# Designing a minibinder against a DUF3047 protein

The target is a DUF3047 domain-containing protein from Gammaproteobacteria.

Target sequence: MDLQKTPYLNWSWRIDKKLAISNEKTKRGDDFSARIYLIVKGSWAFWQTRAINYVWANNSRVNTAWANPFTGGNVIMVAARSANDQTKHRYTEKRNVLKDFKNYLGEDIRFIDGLAIMTDTYNSEGEALSYYADIYFSEQ

Starting binder sequence: RRRRLYNVAYVDDDGEIVARVTDDPDVFEAEVRAAEAAPGGNYSPSTAEPSSSARLIIPLEDVRVVR

Predicted complex (target, then binder):
């Protein structure tokens, strides 16, 4: 995927319920009802892999960013949707991935190697349900 | 008492990705049947340790591009 041609990632998502998490930037609190993430592989070693995780935040305001607590600064978490937004309601997101890699990782990333969604539960809750749709890259 | 967690992620009849984690084996069985019936194909139903995640890798060749 060439970000110089189509830099915008578009998606919609819905979460069924919020997680009772107060420490989402830590290893213990790194669980999110919805995330979409992009991977860029390094040319020399697997630990050179870069990623942005766009998360539905449990605590953080939209556009808050932090280093992934397991990997450090090669993987950046970005709150794309806030904890104050409605459950069981579809929201549409649009992110300039080219700019986000530059802003949050300080890198001029041109090509994306991977795309995935992930839904977690917090250990004591036993249930998580999320929906994702309309995933596409666009010029605008 | 330790809870067994189940997870499934699949593309449904309307092209929507459904991602579920549950500790209820009857809910899991129902979702696996839905995933198997769906036209989108590939699913990763599994039983997992606590803190499990439902994940789906989206092949970039399958992602729409709007110029």
């Amino acid at each position: 995927m060439d970000l110089q041609k189509t830099p915008y990632l578009n998606w919609s998502w819905r979460i069924d319920k919020k997680l009772a998490i107060s420490n989402e930037k830590t290893k213990r609190g790194d669980d999110f009802s919805a995330r979409i993430y992009l991977i860029v592989k390094g040319s020399w070693a697997f630990w050179q892999t870069r990623a942005i995780n766009y998360v539905w935040a449990n605590n953080s305001r939209v556009n808050t960013a932090w280093a992934n607590p397991f990997t450090g600064g090669n993987v950046i978490m970005v709150a794309a949707r806030s904890a104050n937004d409605q459950t069981k309601h579809r929201y549409t997101e649009k992110r300039n991935v080219l700019k986000d890699f530059k802003n949050y990782l300080g890198e001029d990333i041109r090509f994306i190697d991977g795309l995935a969604i992930m839904t977690d539960t917090y250990n004591s809750e036993g249930e998580a349900l999320s929906y994702y749709a309309d995933i596409y890259f666009s010029e605008q | 008492r330790r809870r067994r967690l189940y997870n499934v992620a699949y593309v449904d009849d309307d092209g929507e990705i459904v991602a579920r984690v549950t500790d209820d084996p009857d809910v899991f069985e129902a979702e696996v049947r839905a995933a198997e019936a769906a036209p989108g194909g590939n699913y990763s139903p599994s039983t997992a340790e606590p803190s499990s995640s439902a994940r789906l890798i989206i092949p970039l060749e399958d992602v729409r591009v709007v110029r």

Nothing here is measured at the bench: every structure and every effect on binding is a computed prediction.

## The binder's tail and fourth strand

Round 1 changes the binder's valine 65 to phenylalanine. The valine sits in the C-terminal tail, against the target's Met1 and Thr6. The calculation is indifferent, and the starting design remains the parent sequence, the best so far, on which each new mutation is made. Phe65 keeps Thr6 but leaves Met1, which binder Val63 picks up, perhaps evening out the exchange.

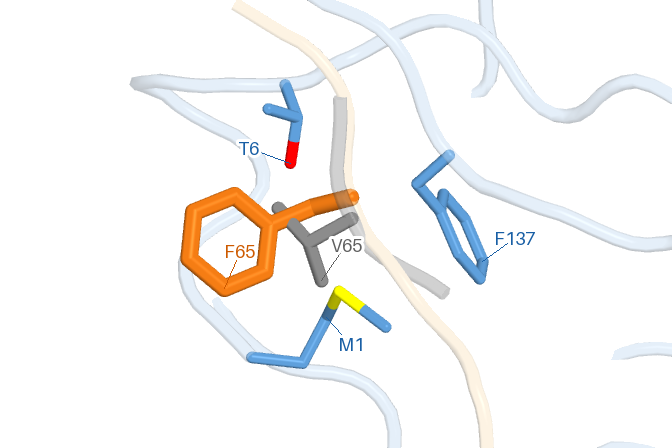
Valine 65 to phenylalanine, with the old side chain in gray, the new one in orange, and target Met1, Thr6 and Phe137 in blue. The close-ups each come from a single predicted structure, whose polar contacts are dashed; a bond that most other predictions lack is treated as absent in the text.

Round 2 turns leucine 56 to alanine in the fourth strand. The leucine rests on target Ile117, and their backbones are hydrogen bonded. The mutation is predicted to diminish binding and is dropped. Ala56 retains both kinds of contact, but a methyl group probably buries less of the hydrophobic isoleucine.

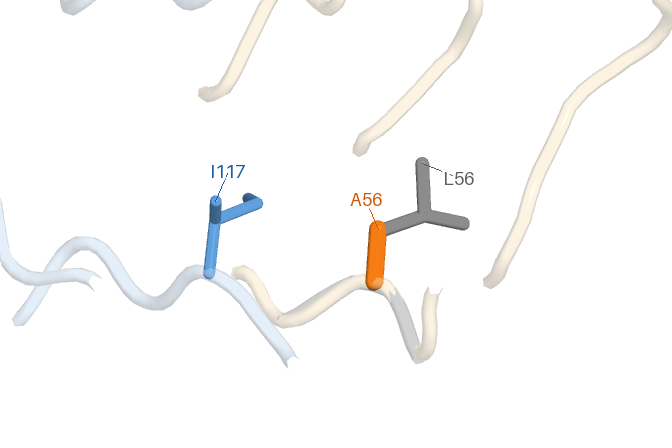
Leucine 56 to alanine, beside target Ile117.

Round 3 takes serine 53 to histidine in the same strand, where the serine touches target Met118 and hydrogen bonds to Asp120. Predicted binding is about the same, so the serine stays. His53 lies against both target residues without the hydrogen bond, suggesting that its broader surface makes up the loss.

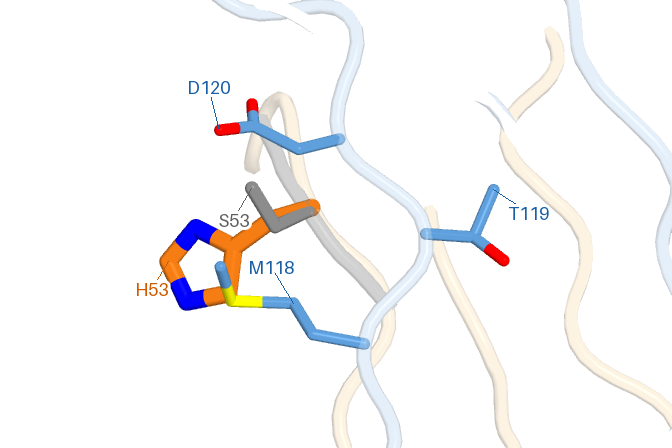
Serine 53 to histidine, with target Met118, Thr119 and Asp120.

Just past that strand, round 4 changes isoleucine 58 to alanine. The isoleucine meets target Leu115 through both side-chain packing and backbone hydrogen bonding. The calculation strongly disfavors the mutation, and it is discarded. Only the backbone bond survives, so hydrophobic bulk appears to matter greatly here.

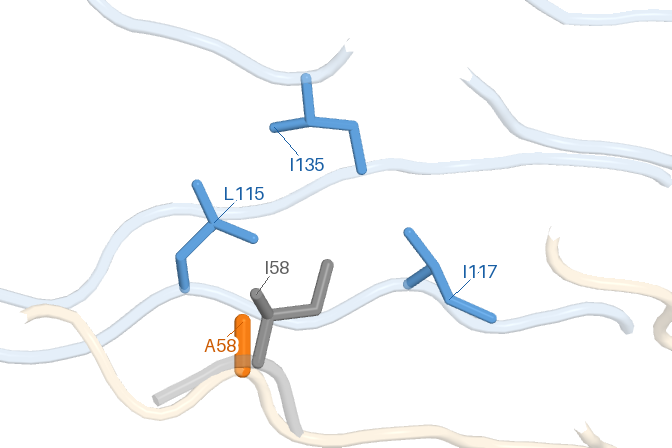
Isoleucine 58 to alanine, among target Leu115, Ile117 and Ile135.

Round 5 converts alanine 54 to glycine, at a fourth-strand position whose backbone pairs with target Thr119. This is computed to be unfavorable, and the alanine remains. The pairing persists, but neighboring binder Arg55 no longer leans on target Met118. Glycine's flexibility may loosen the strand.

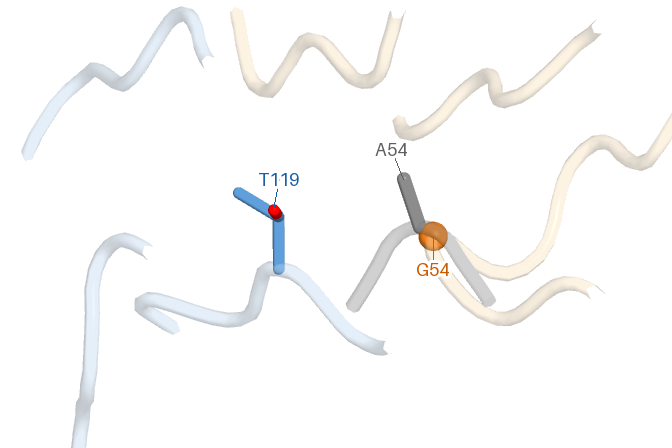
Alanine 54 to glycine, opposite target Thr119.

## The margins of the interface and the chain ends

Round 6 switches proline 50 to asparagine, in a binder loop where the proline has no lasting contact with the target. The mutation is predicted to boost binding and enters the parent sequence. Asn50 makes no consistent contact either, while distant binder Arg67 stops resting on target Lys5. The contacts offer no clear explanation; removing a rigid proline might help the adjoining strand settle.

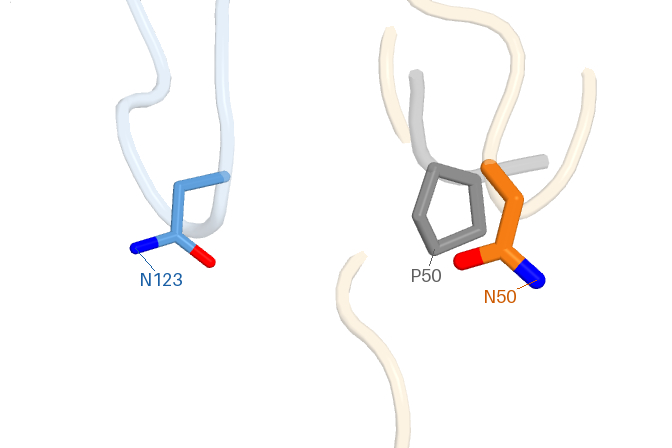
Proline 50 to asparagine, near target Asn123.

In the binder's first helix, round 7 changes glutamate 31 to phenylalanine. The glutamate lies away from the target. The calculation disfavors the swap, which is set aside. Phe31 is also out of reach, so the cost may arise within the binder, where an oily ring replaces a charged, helix-friendly residue.

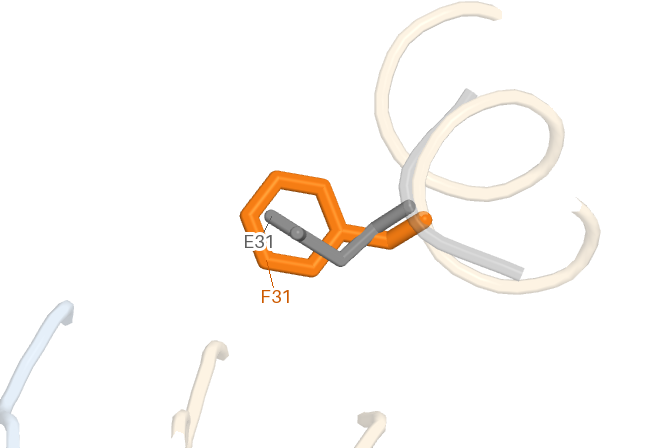
Glutamate 31 to phenylalanine, with no target residue close enough to draw.

Round 8 mutates arginine 3 to tyrosine near the binder's N-terminus, where the arginine grazes target Ser124 and Gly126. The result is computed to be unfavorable, so Arg3 is retained. Tyr3 only brushes target Glu125, and binder Arg67 settles back onto target Lys5. A positive side chain may be the better match for a loop carrying a glutamate.

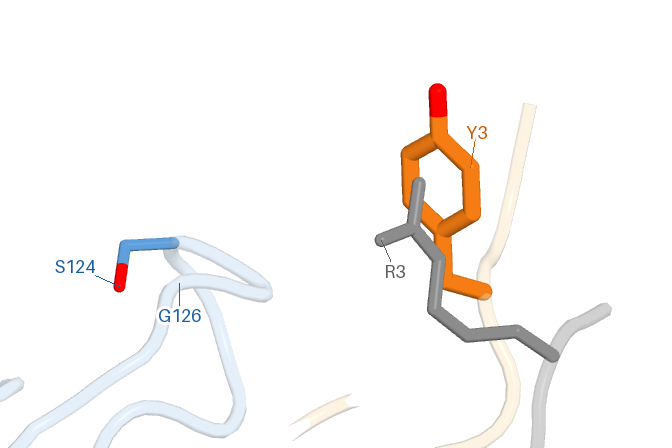
Arginine 3 to tyrosine, by target Ser124 and Gly126.

At the other end of the binder, round 9 changes arginine 67 to glutamine. The arginine touches target Thr6 and sits near the similarly positive Lys5. The mutation is predicted to diminish binding and is not kept. Gln67 merely skims target Lys5, Thr6 and Glu139, and binder Glu16 loses contact with target Tyr131. Lost packing may outweigh any relief from charge repulsion.

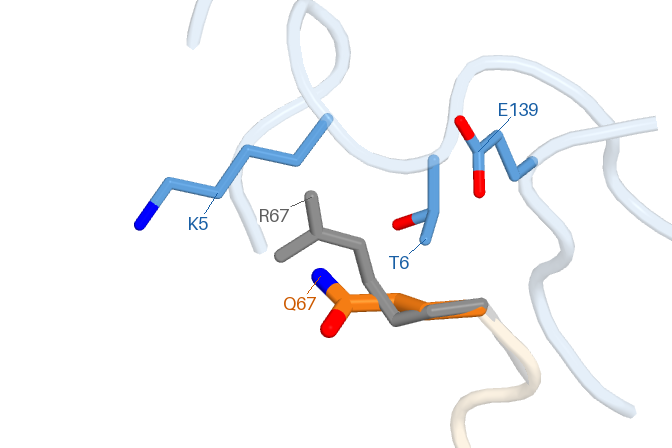
Arginine 67 to glutamine, with target Lys5, Thr6 and Glu139.

## The binder's second and third strands

Round 10 takes isoleucine 17 to valine in the second strand. The isoleucine nestles against target Ile117 and Tyr132, pairing with the tyrosine's backbone. Valine is disfavored by the calculation, leaving the parent sequence as it is. Those contacts all remain, though others shift, with binder Glu16 moving from target Tyr131 to Ala133. The shorter side chain probably fills this hydrophobic patch less fully.

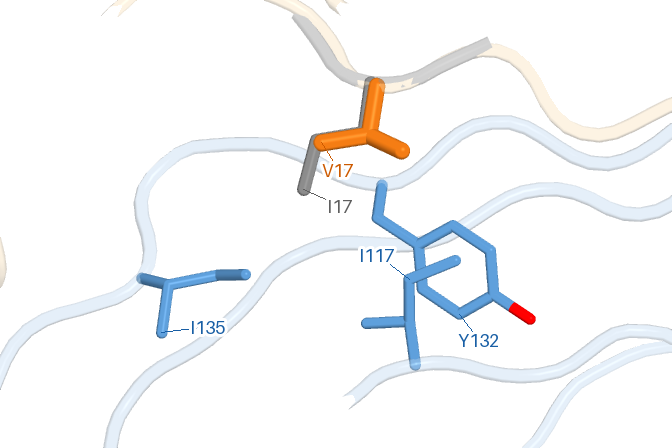
Isoleucine 17 to valine, among target Ile117, Tyr132 and Ile135.

Round 11 turns proline 45 to arginine in the third strand, where the proline does not engage the target. This is computed to be favorable, and Arg45 joins Asn50 in the parent sequence. The arginine forms no persistent target contact to explain the gain. Proline lacks the backbone NH that strands use for pairing, so replacing it may steady the binder's own sheet.

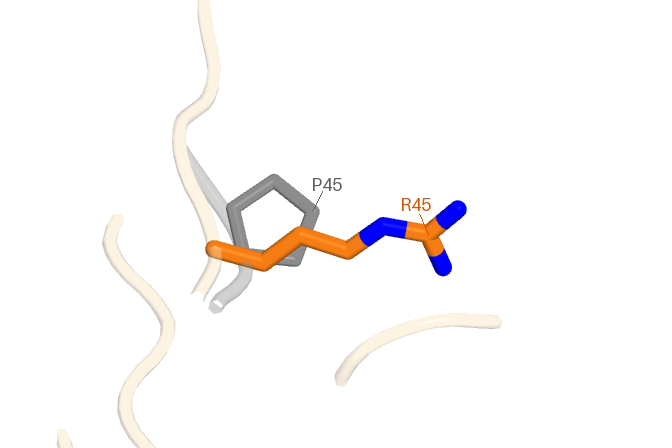
Proline 45 to arginine, with no target residue near enough to show.

## Along the fourth strand

Round 12 changes alanine 54 to phenylalanine, returning to the backbone partner of target Thr119. The mutation is predicted to diminish binding sharply and is abandoned. The ring adds packing against Thr119, and the binder's N-terminus gains contact with target Glu125. However, binder Val21 parts from target Thr121, binder Ser53 from target Met118, and binder Asp23 loses its backbone bond to target Gly126. The bulk seems to pry neighboring contacts apart. Given the glycine result, alanine may offer a useful balance of small size and backbone restraint.

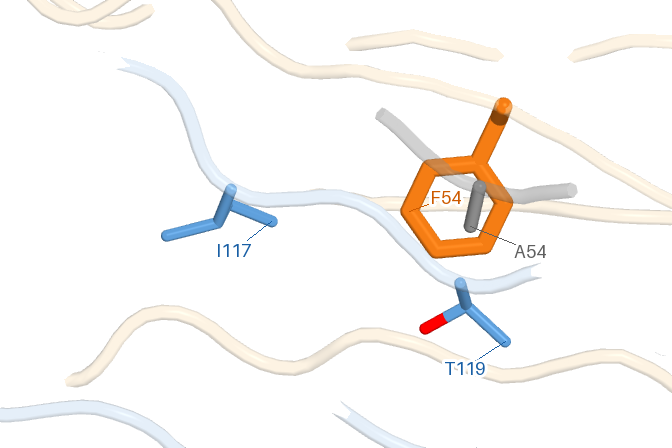
Alanine 54 to phenylalanine, beside target Ile117 and Thr119.

Round 13 mutates arginine 55 to serine. The arginine lies along target Met118 and hydrogen bonds to target Tyr37. The calculation disfavors serine, so it is not carried forward. Ser55 still touches Met118 but lacks the bond to Tyr37; the cost could come from that bond, the lost length or the lost charge.

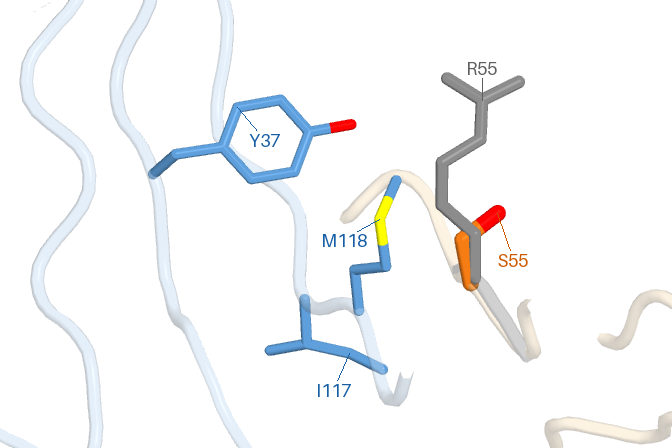
Arginine 55 to serine, with target Tyr37, Ile117 and Met118.

Round 14 tries arginine 55 to lysine, starting from the same contacts with target Tyr37 and Met118. The change is computed to be roughly neutral, and arginine stays. Lysine also keeps Met118 and gives up Tyr37, which suggests that length or positive charge matters more than the hydrogen bond.

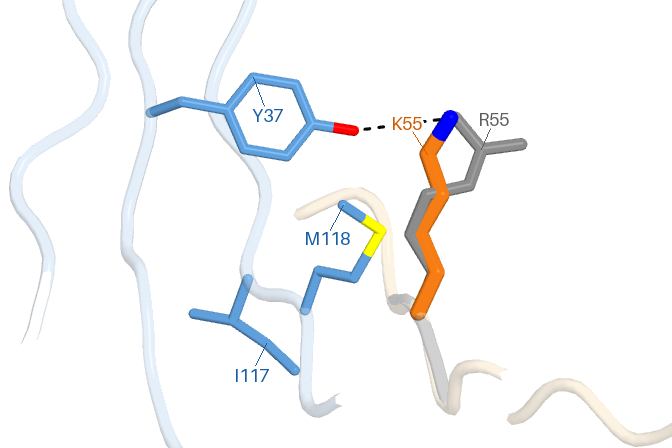
Arginine 55 to lysine, with target Tyr37, Ile117 and Met118.

Round 15 converts isoleucine 57 to valine, at a position in only glancing contact with target Leu115 and Ala116. Predicted binding hardly moves, and the parent sequence stands. Val57 grazes the same residues, so the missing carbon probably contributes little to the interface.

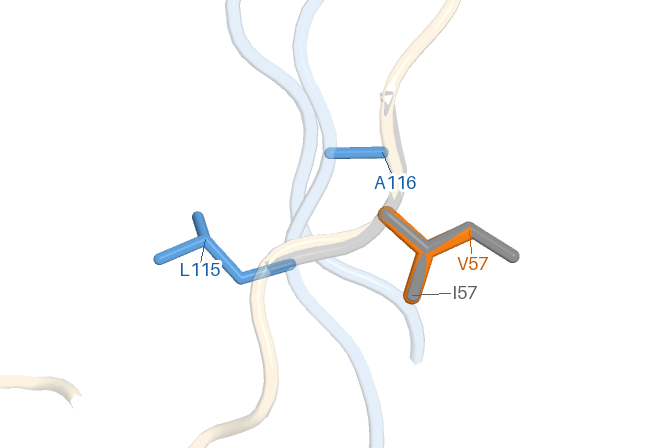
Isoleucine 57 to valine, near target Leu115 and Ala116.

Round 16 changes arginine 55 to tyrosine, again replacing the side chain that reaches target Tyr37 and Met118. This is computed to be unfavorable and is dropped. Tyr55 holds on to Met118 alone, just as serine and lysine do. Size is evidently not enough, and the likeliest preference is for a long, flexible, positive side chain.

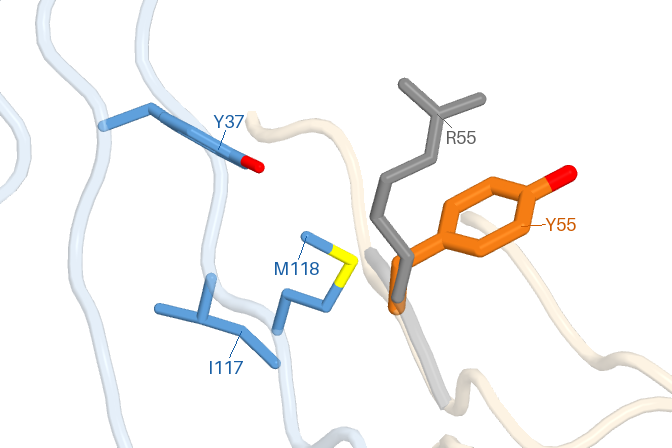
Arginine 55 to tyrosine, with target Tyr37, Ile117 and Met118.

## The interface as a whole

The best design combines proline 50 to asparagine with proline 45 to arginine. The calculation strongly favors it over the start and models its interface with confidence.

Final binder sequence: RRRRLYNVAYVDDDGEIVARVTDDPDVFEAEVRAAEAAPGGNYSRSTAENSSSARLIIPLEDVRVVR

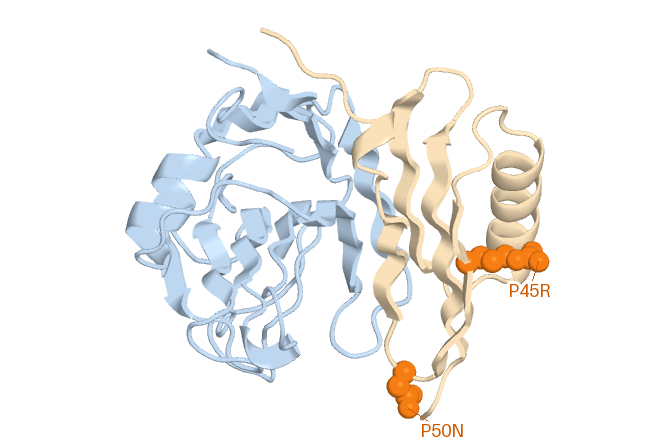
The final complex, with the target in pale blue, the binder in pale orange, and the changed side chains, Arg45 and Asn50, as orange spheres.

The predictions favor a binder that pairs backbone to backbone with the target's strands. Binder residues 17 to 23 run along target residues 132 to 126, binder residues 52 to 58 follow target residues 121 to 115, and the binder's tail bonds to target Phe137 and Glu139.

On that framework, they favor full-sized hydrophobic side chains: above all binder Ile58 against target Leu115, then binder Leu56 and Ile17 against target Ile117. Elsewhere in the binder they prefer alanine at 54, arginine or lysine at 55, and arginine over the alternatives tried at 3 and 67. Positions 53, 57 and 65 tolerate the substitutions tested.

The changes to avoid, by these calculations, are trimming the hydrophobic anchors, putting glycine or a bulky ring at 54, and placing phenylalanine at 31. At 45 and 50, they favor arginine and asparagine over proline, even though neither position makes steady contact with the target.